Side-chain swaps in a minibinder against a flavodoxin-like protein

The target is a flavodoxin-like domain-containing protein from Lactobacillaceae, or possibly one domain of it. Its binding site combines largely nonpolar loops with positively charged lysines on helices. All structures and changes in binding described here come from computation, not measurement.

Target sequence: MDAIRYFSRTGNTKKMAEMIGEQLNLSAKPISEPIKYPLDTLYLGGAIHMASLDKELKQFAASLDAQQIGQVVMFGTSGGIMSIKKGLKKALTENKVKVSSQGLFLHGFAPGKANFSEKQQGEIKNFTAALKG

Starting binder, 92 residues: GPVDMNELFDRLMYVLKSPERRYRDFERLYKEEVGRLFPEKGRKVLRVIRRLRRAIKNDEDEEPIIEELKELMAKFDDQDFYRAFLEVLRRF

Predicted complex (target, then binder):
Amino acid sequence: MDAIRYFSRTGNTKKMAEMIGEQLNLSAKPISEPIKYPLDTLYLGGAIHMASLDKELKQFAASLDAQQIGQVVMFGTSGGIMSIKKGLKKALTENKVKVSSQGLFLHGFAPGKANFSEKQQGEIKNFTAALKG
Amino acid sequence: GPVDMNELFDRLMYVLKSPERRYRDFERLYKEEVGRLFPEKGRKVLRVIRRLRRAIKNDEDEEPIIEELKELMAKFDDQDFYRAFLEVLRRF
Repeated sequence: MDAIRYFSRTGNTKKMAEMIGEQLNLSAKPISEPIKYPLDTLYLGGAIHMASLDKELKQFAASLDAQQIGQVVMFGTSGGIMSIKKGLKKALTENKVKVSSQGLFLHGFAPGKANFSEKQQGEIKNFTAALKG
Repeated sequence: GPVDMNELFDRLMYVLKSPERRYRDFERLYKEEVGRLFPEKGRKVLRVIRRLRRAIKNDEDEEPIIEELKELMAKFDDQDFYRAFLEVLRRF
């Protein structure tokens, strides 16, 4: 059983989560939706806000039942060169959750535009194909 | 209107992760323009910026320093200071 969860202030990460879900046949849901355990893989995403990981996403990572999740695959969006990768990985590993080396972090988004280029759409397709394979 | 703080922090992190020459040019321009107009706020923020730059260069934990900077700037609640800061950052 796999699940997708996201935290999104402006909608960019929500759209990315939905695109991943289309490729994986999974419904993307916000972190406010409870996890139904056990999970093989949780796809967990967020965005950089003022150079850091949102407290809500950090708290969600700390709340996960590590013994009932096989791994977390991270994804995210940002406007600049930063990503949530380092901060989210730290929060997950502090909670003893296994974090996959596979992840996808896309850049260059204006707030609320959710304009994924053809190249970025291809990156999402390649990312999800690799996860299936 | 209010300064876009996400843009400010995105541009700041770009400069702080840049090669030494770009960082030094930023620091000089910041002192000349922000530091002159806002001596107290400019000095306090620059101290935190220098610590953050050092942490980045040494691959140390950046998160607590970023949070400190956000708290410090929020306490000022000074759109004119933020605007001056962002104007300098936009040159890089």

At the start, M5, F9, M13 and Y14 on binder helix 1 cover the target loop residues M50, A51, I81 and M82, while binder N6 hydrogen-bonds to the M50 backbone. On binder helix 4, I66, E67 and K70 meet the target stretch from M50 to S52. Binder D59, D61 and E63 form salt bridges with target K86, K90 and K58, respectively. Each variant swaps binder residues in the baseline, the best design so far, and is compared with it.

1. M5->F is predicted to weaken binding. In the baseline, this helix 1 methionine rests against target M50, but with phenylalanine the binder cannot be placed reliably. A rigid ring may fit poorly where a flexible chain can mould itself to its neighbour.

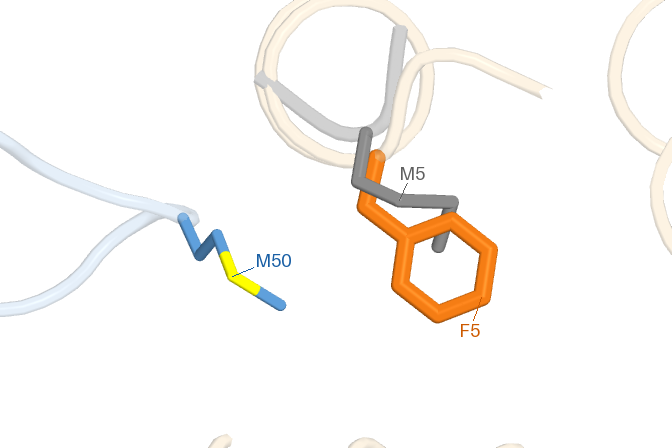
M5->F beside target M50, with the old side chain in gray, the new one in orange and the target in blue. Dashes in these pictures mark polar contacts in a single prediction; the discussion ignores those that don't recur across predictions.

2. With Y14->E, predicted binding is essentially unchanged. Tyrosine and glutamate both lie against target I81 from helix 1, so the ring seems dispensable here, perhaps because glutamate's methylene groups offer some nonpolar surface. The starting design remains the baseline.

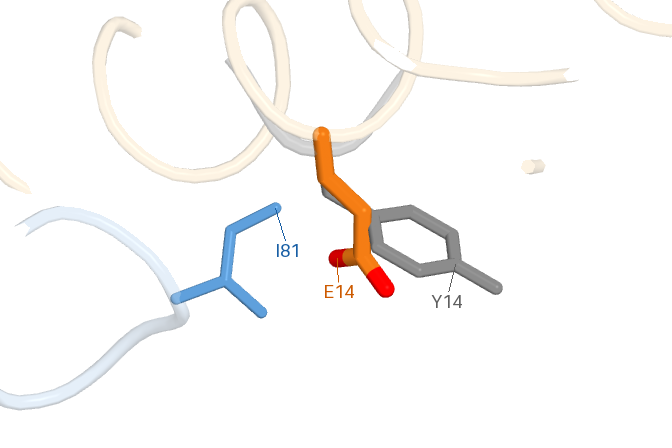
Y14->E next to target I81.

3. Together, F9->Y and E62->R are expected to hurt. Binder F9 on helix 1 covers target M50 and A51, and E62 on helix 4 grazes target K86. The variant has no dependable bound model. A hydroxyl near nonpolar groups or a positive charge near lysine could each be costly, and the pair does not separate them.

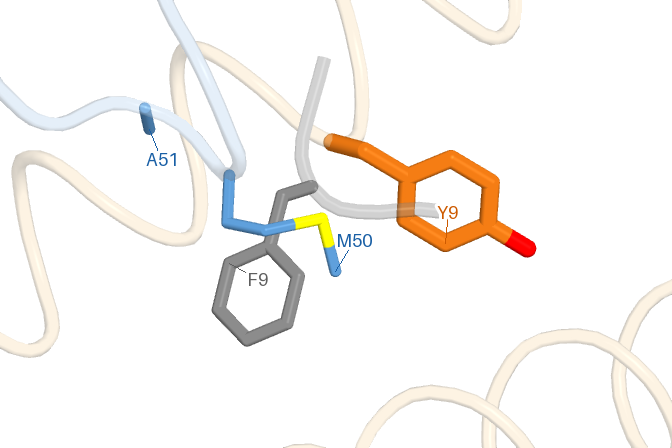
F9->Y with target M50 and A51.

4. D10->R is predicted to impair binding. The helix 1 aspartate only brushes target I48, G79 and G80, and the arginine variant finds no convincing position on the target. There may be too little room for a long side chain so near the loop backbone.

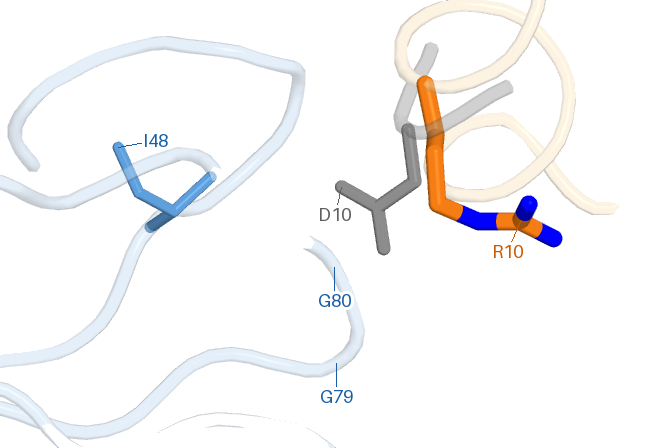
D10->R near target I48, G79 and G80.

5. The pair M13->V and D59->I reduces predicted binding. Binder M13 reaches from helix 1 to target A51 and M82, while D59, in a binder loop, pairs with target K86. The new contacts are uncertain. Valine has less reach than methionine and isoleucine cannot form a salt bridge, so either swap could be responsible.

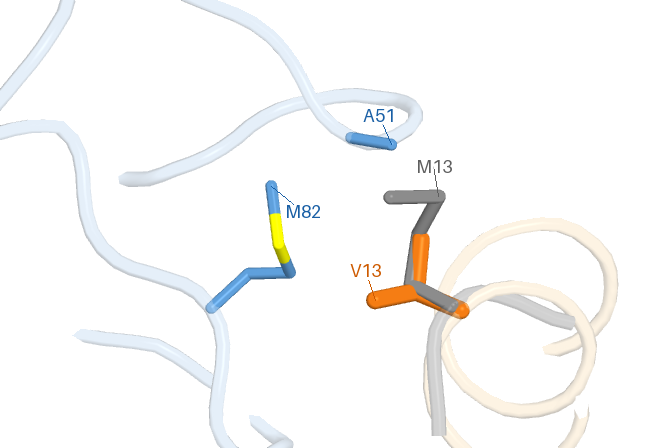
M13->V with target A51 and M82.

6. Combining D10->E with I66->V is predicted to weaken binding. The first swap lengthens an acid at the edge of target I48, G79 and G80, and the second trims a helix 4 side chain that sits on target A51. Crowding and lost nonpolar contact are both plausible, but no trustworthy complex emerges to distinguish them.

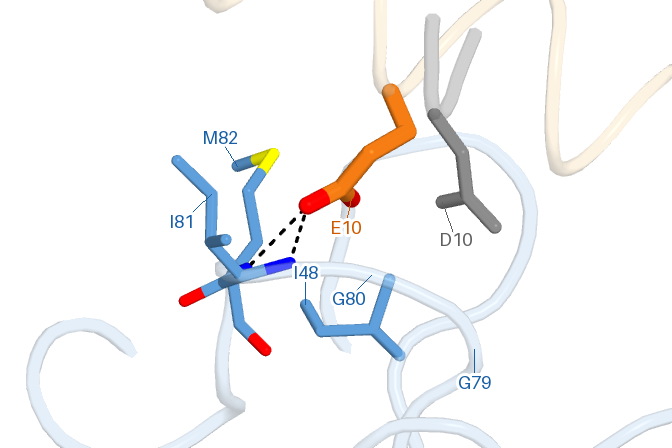
D10->E among target I48, G79, G80, I81 and M82.

7. Y14->E with K17->Y is predicted to improve binding. On helix 1, K17 has no lasting contact with the target, whereas Y17 lies against target I81, which position 14 now only skims. Since Y14->E alone is neutral in variant 2, the gain probably comes from the new tyrosine, whose ring suits a branched hydrocarbon neighbour. Both swaps enter the baseline.

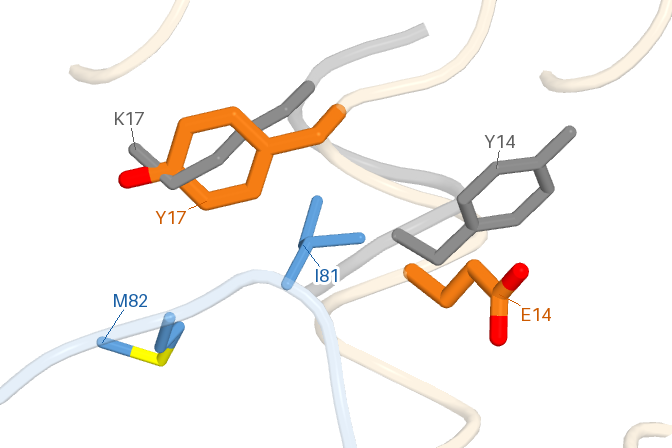
K17->Y and Y14->E beside target I81 and M82.

8. N6->L is expected to hurt. In the current baseline, this helix 1 asparagine leans on target H49 and hydrogen-bonds to the backbone of target M50. The leucine variant cannot be positioned with confidence. Leucine is similar in size but has no amide, which suggests that the hydrogen bond matters.

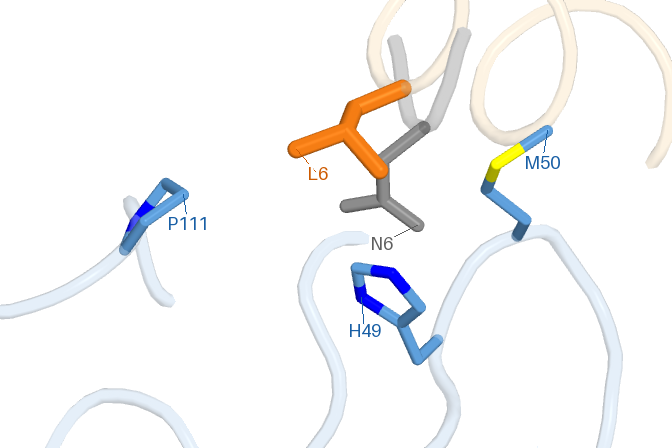
N6->L with target H49, M50 and P111.

9. Y17->H leaves predicted binding about the same. Histidine keeps the contact with target I81, so a smaller, more polar ring appears able to cover this side chain too. The baseline retains Y17.

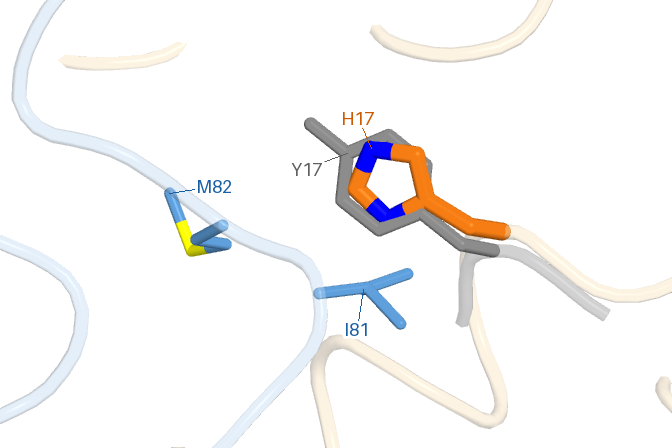
Y17->H near target I81 and M82.

10. After D61->E, predicted binding is effectively unchanged. Either acid forms the salt bridge from this binder loop to target K90, and the flexible lysine probably accommodates the extra methylene. D61 stays.

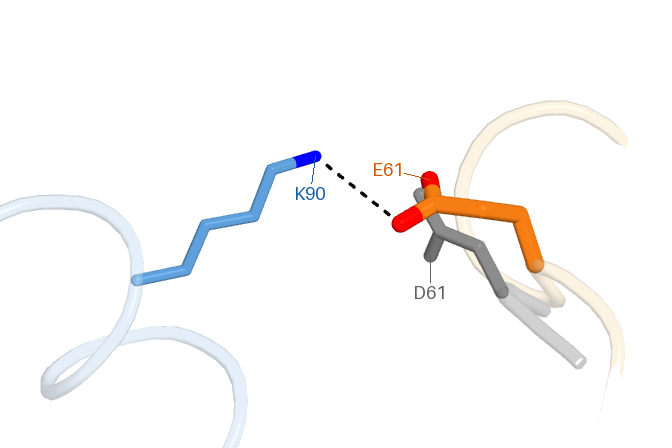
D61->E opposite target K90.

11. D10->T is predicted to strengthen binding greatly. In this baseline D10 has no persistent target contact, and threonine itself only grazes target G80. The larger change is one helical turn away, where binder E14 now settles against target G80 and hydrogen-bonds to the backbone of I81. Removing a nearby negative charge may let that glutamate approach the loop. T10 is carried forward.

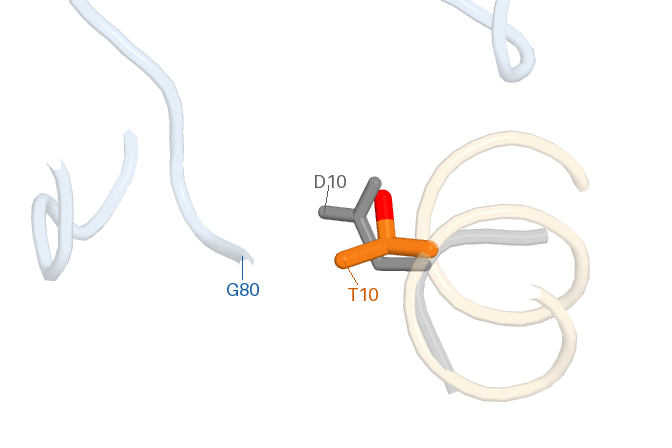
D10->T beside target G80.

12. Y17->R plus E62->Q is expected to hurt badly. These swaps remove the binder's ring from target I81 and neutralize an acid at the fringe of target K86, leaving no reliable bound arrangement. Both make the binder more positive against a lysine-bearing site, a possible cause, though neither can be blamed individually.

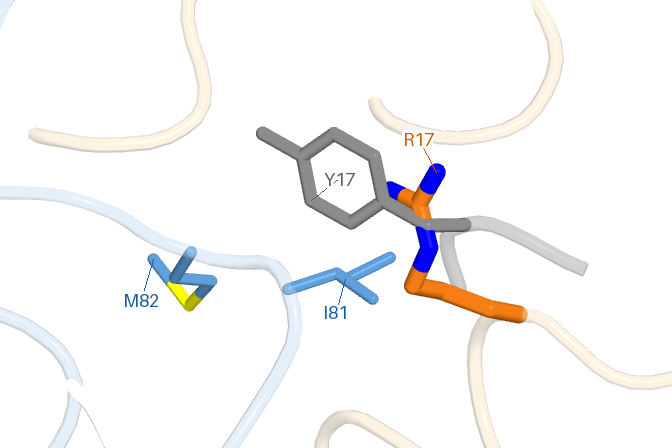
Y17->R with target I81 and M82.

13. K44->E makes no appreciable difference to predicted binding. Neither side chain at this helix 3 position keeps contact with the target, which probably explains why a charge reversal is tolerated. The swap is not kept.

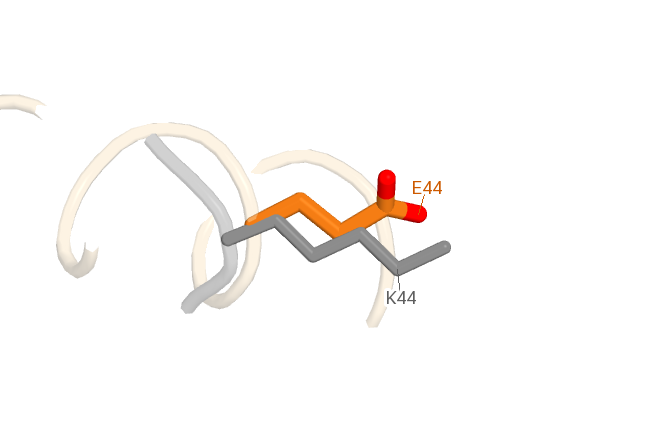
K44->E, with no target residue near enough to draw.

14. With T10->D and E14->Y, predicted binding is sharply reduced. Both restore starting residues. D10 again brushes target I48, G79 and G80, while Y14 only skims I81, losing glutamate's contact with G80 and its hydrogen bond to the I81 backbone. Variant 11 suggests that aspartate alone could account for much of the loss, so tyrosine's share is unclear.

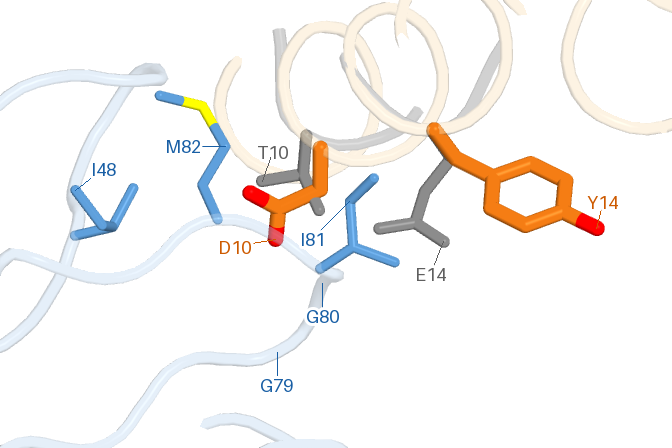
E14->Y and T10->D among target I48, G79, G80, I81 and M82.

15. F9->Y on its own is expected neither to help nor to hurt. Tyrosine stays against target M50 but gives up phenylalanine's contact with A51. This points toward E62->R as the liability in variant 3, although the baseline has changed since then. F9 remains in place.

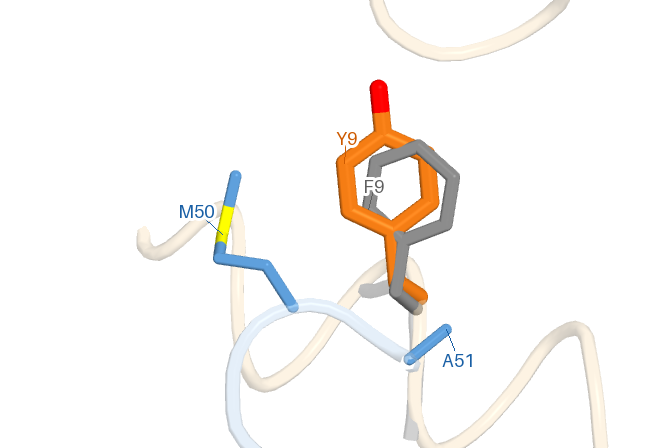
F9->Y beside target M50 and A51.

16. D61->W together with K70->N is predicted to impair binding severely. Binder D61 pairs with target K90, and K70 on helix 4 lies along target M50 while hydrogen-bonding to its backbone and to S52. The variant's placement is uncertain. Tryptophan lacks the charge for the salt bridge and asparagine probably lacks lysine's reach, but their separate costs are unknown.

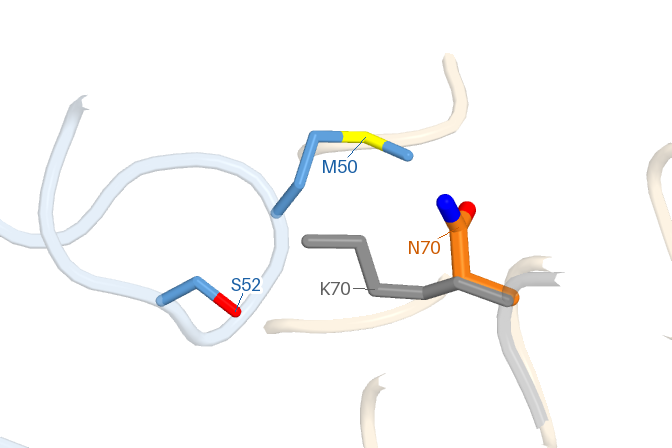
K70->N near target M50 and S52, with the variant overlaid on the baseline's pose.

17. F9->L is expected to help. Leucine keeps the contact with target M50 and loses the one with A51, just as the neutral tyrosine swap does, so the contacts do not explain the gain. A smaller aliphatic side chain may simply fit more comfortably beside the methionine. L9 joins the baseline.

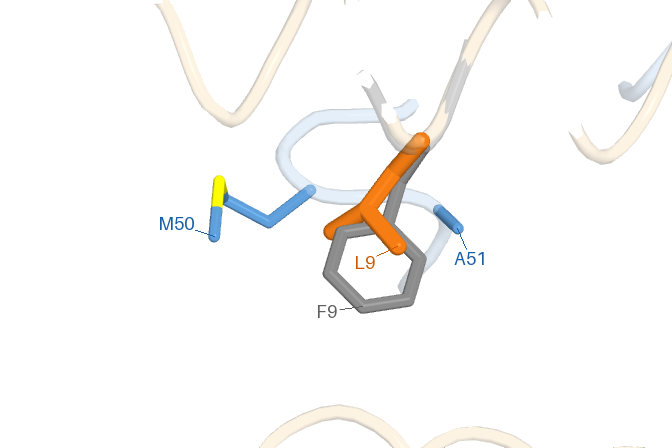
F9->L with target M50 and A51.

18. Pairing K44->E with E60->A leaves predicted binding much as it is. Position 44 still has no steady partner on the target. In the binder loop, E60 has none either, while A60 hydrogen-bonds to target K86 through its backbone. That added bond brings no evident net benefit, and neither swap is kept.

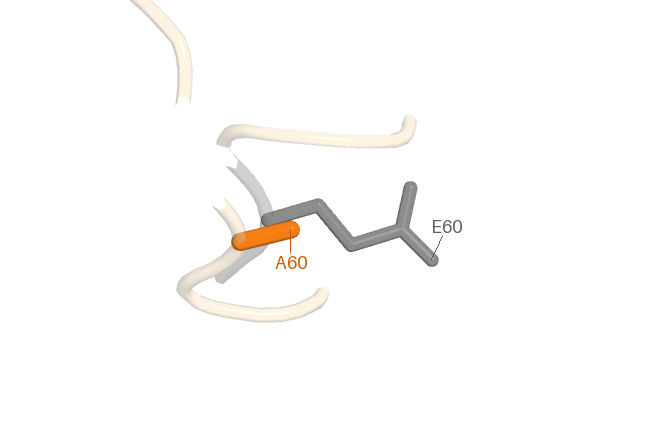
E60->A, shown without any target residue.

19. N6->Q is predicted to weaken binding. Glutamine preserves the hydrogen bond to the target M50 backbone but rests on M50 instead of H49. Elsewhere, binder E63 loses a salt bridge that it makes with target K90 in the baseline. The longer amide may shift the binder, and together with variant 8 this suggests that both length and polarity matter here.

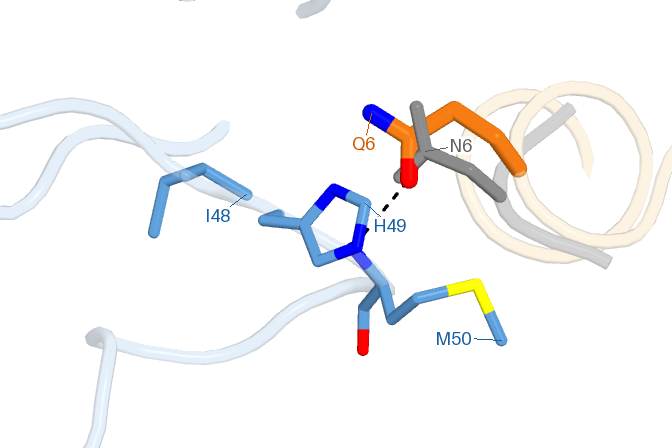
N6->Q beside target I48, H49 and M50.

The best design overall is variant 17, which carries F9->L, D10->T, Y14->E and K17->Y, all on helix 1. Its predicted binding is greatly improved over the start, and its interface is modelled with confidence.

Final binder: GPVDMNELLTRLMEVLYSPERRYRDFERLYKEEVGRLFPEKGRKVLRVIRRLRRAIKNDEDEEPIIEELKELMAKFDDQDFYRAFLEVLRRF

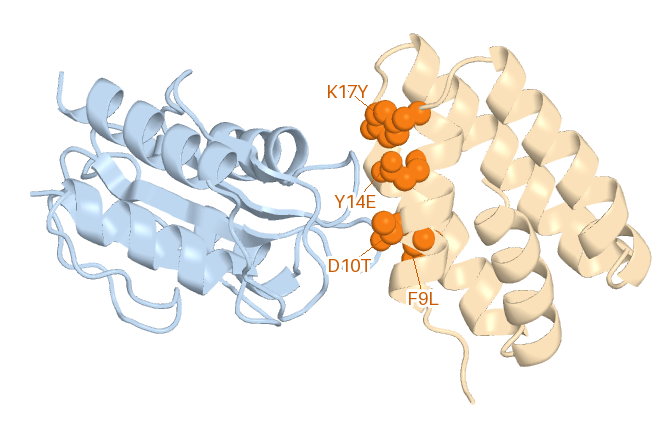
The final complex, with the target in pale blue, the binder in pale orange and the side chains that differ from the start as orange spheres.

The predictions favor a binder that covers the target's nonpolar loop side chains while hydrogen-bonding to the backbone beside them. Around target H49 and M50, that means methionine over phenylalanine at binder position 5, the short amide of asparagine at 6, and leucine over an aromatic ring at 9. At target G80 and I81, they favor small, neutral threonine at binder position 10, glutamate at 14 to reach the backbone, and a ring at 17, either tyrosine or histidine.

The rest of the modelled interface rests on binder M13 against target M82, I66 against target A51, E67 and K70 hydrogen-bonding to the target's M50 to S52 stretch, and the acids D59, D61, E62 and E63 facing target K58, K86 and K90. Either acid serves at 61. The losses in this group all come from paired swaps, and E67 is untested, so individual importance is less certain. On that evidence, the predictions argue against shortening binder M13, I66 or K70, or removing negative charge opposite the target lysines. They argue more directly against a ring at binder position 5, a longer or nonpolar side chain at 6, and a charged one at 10.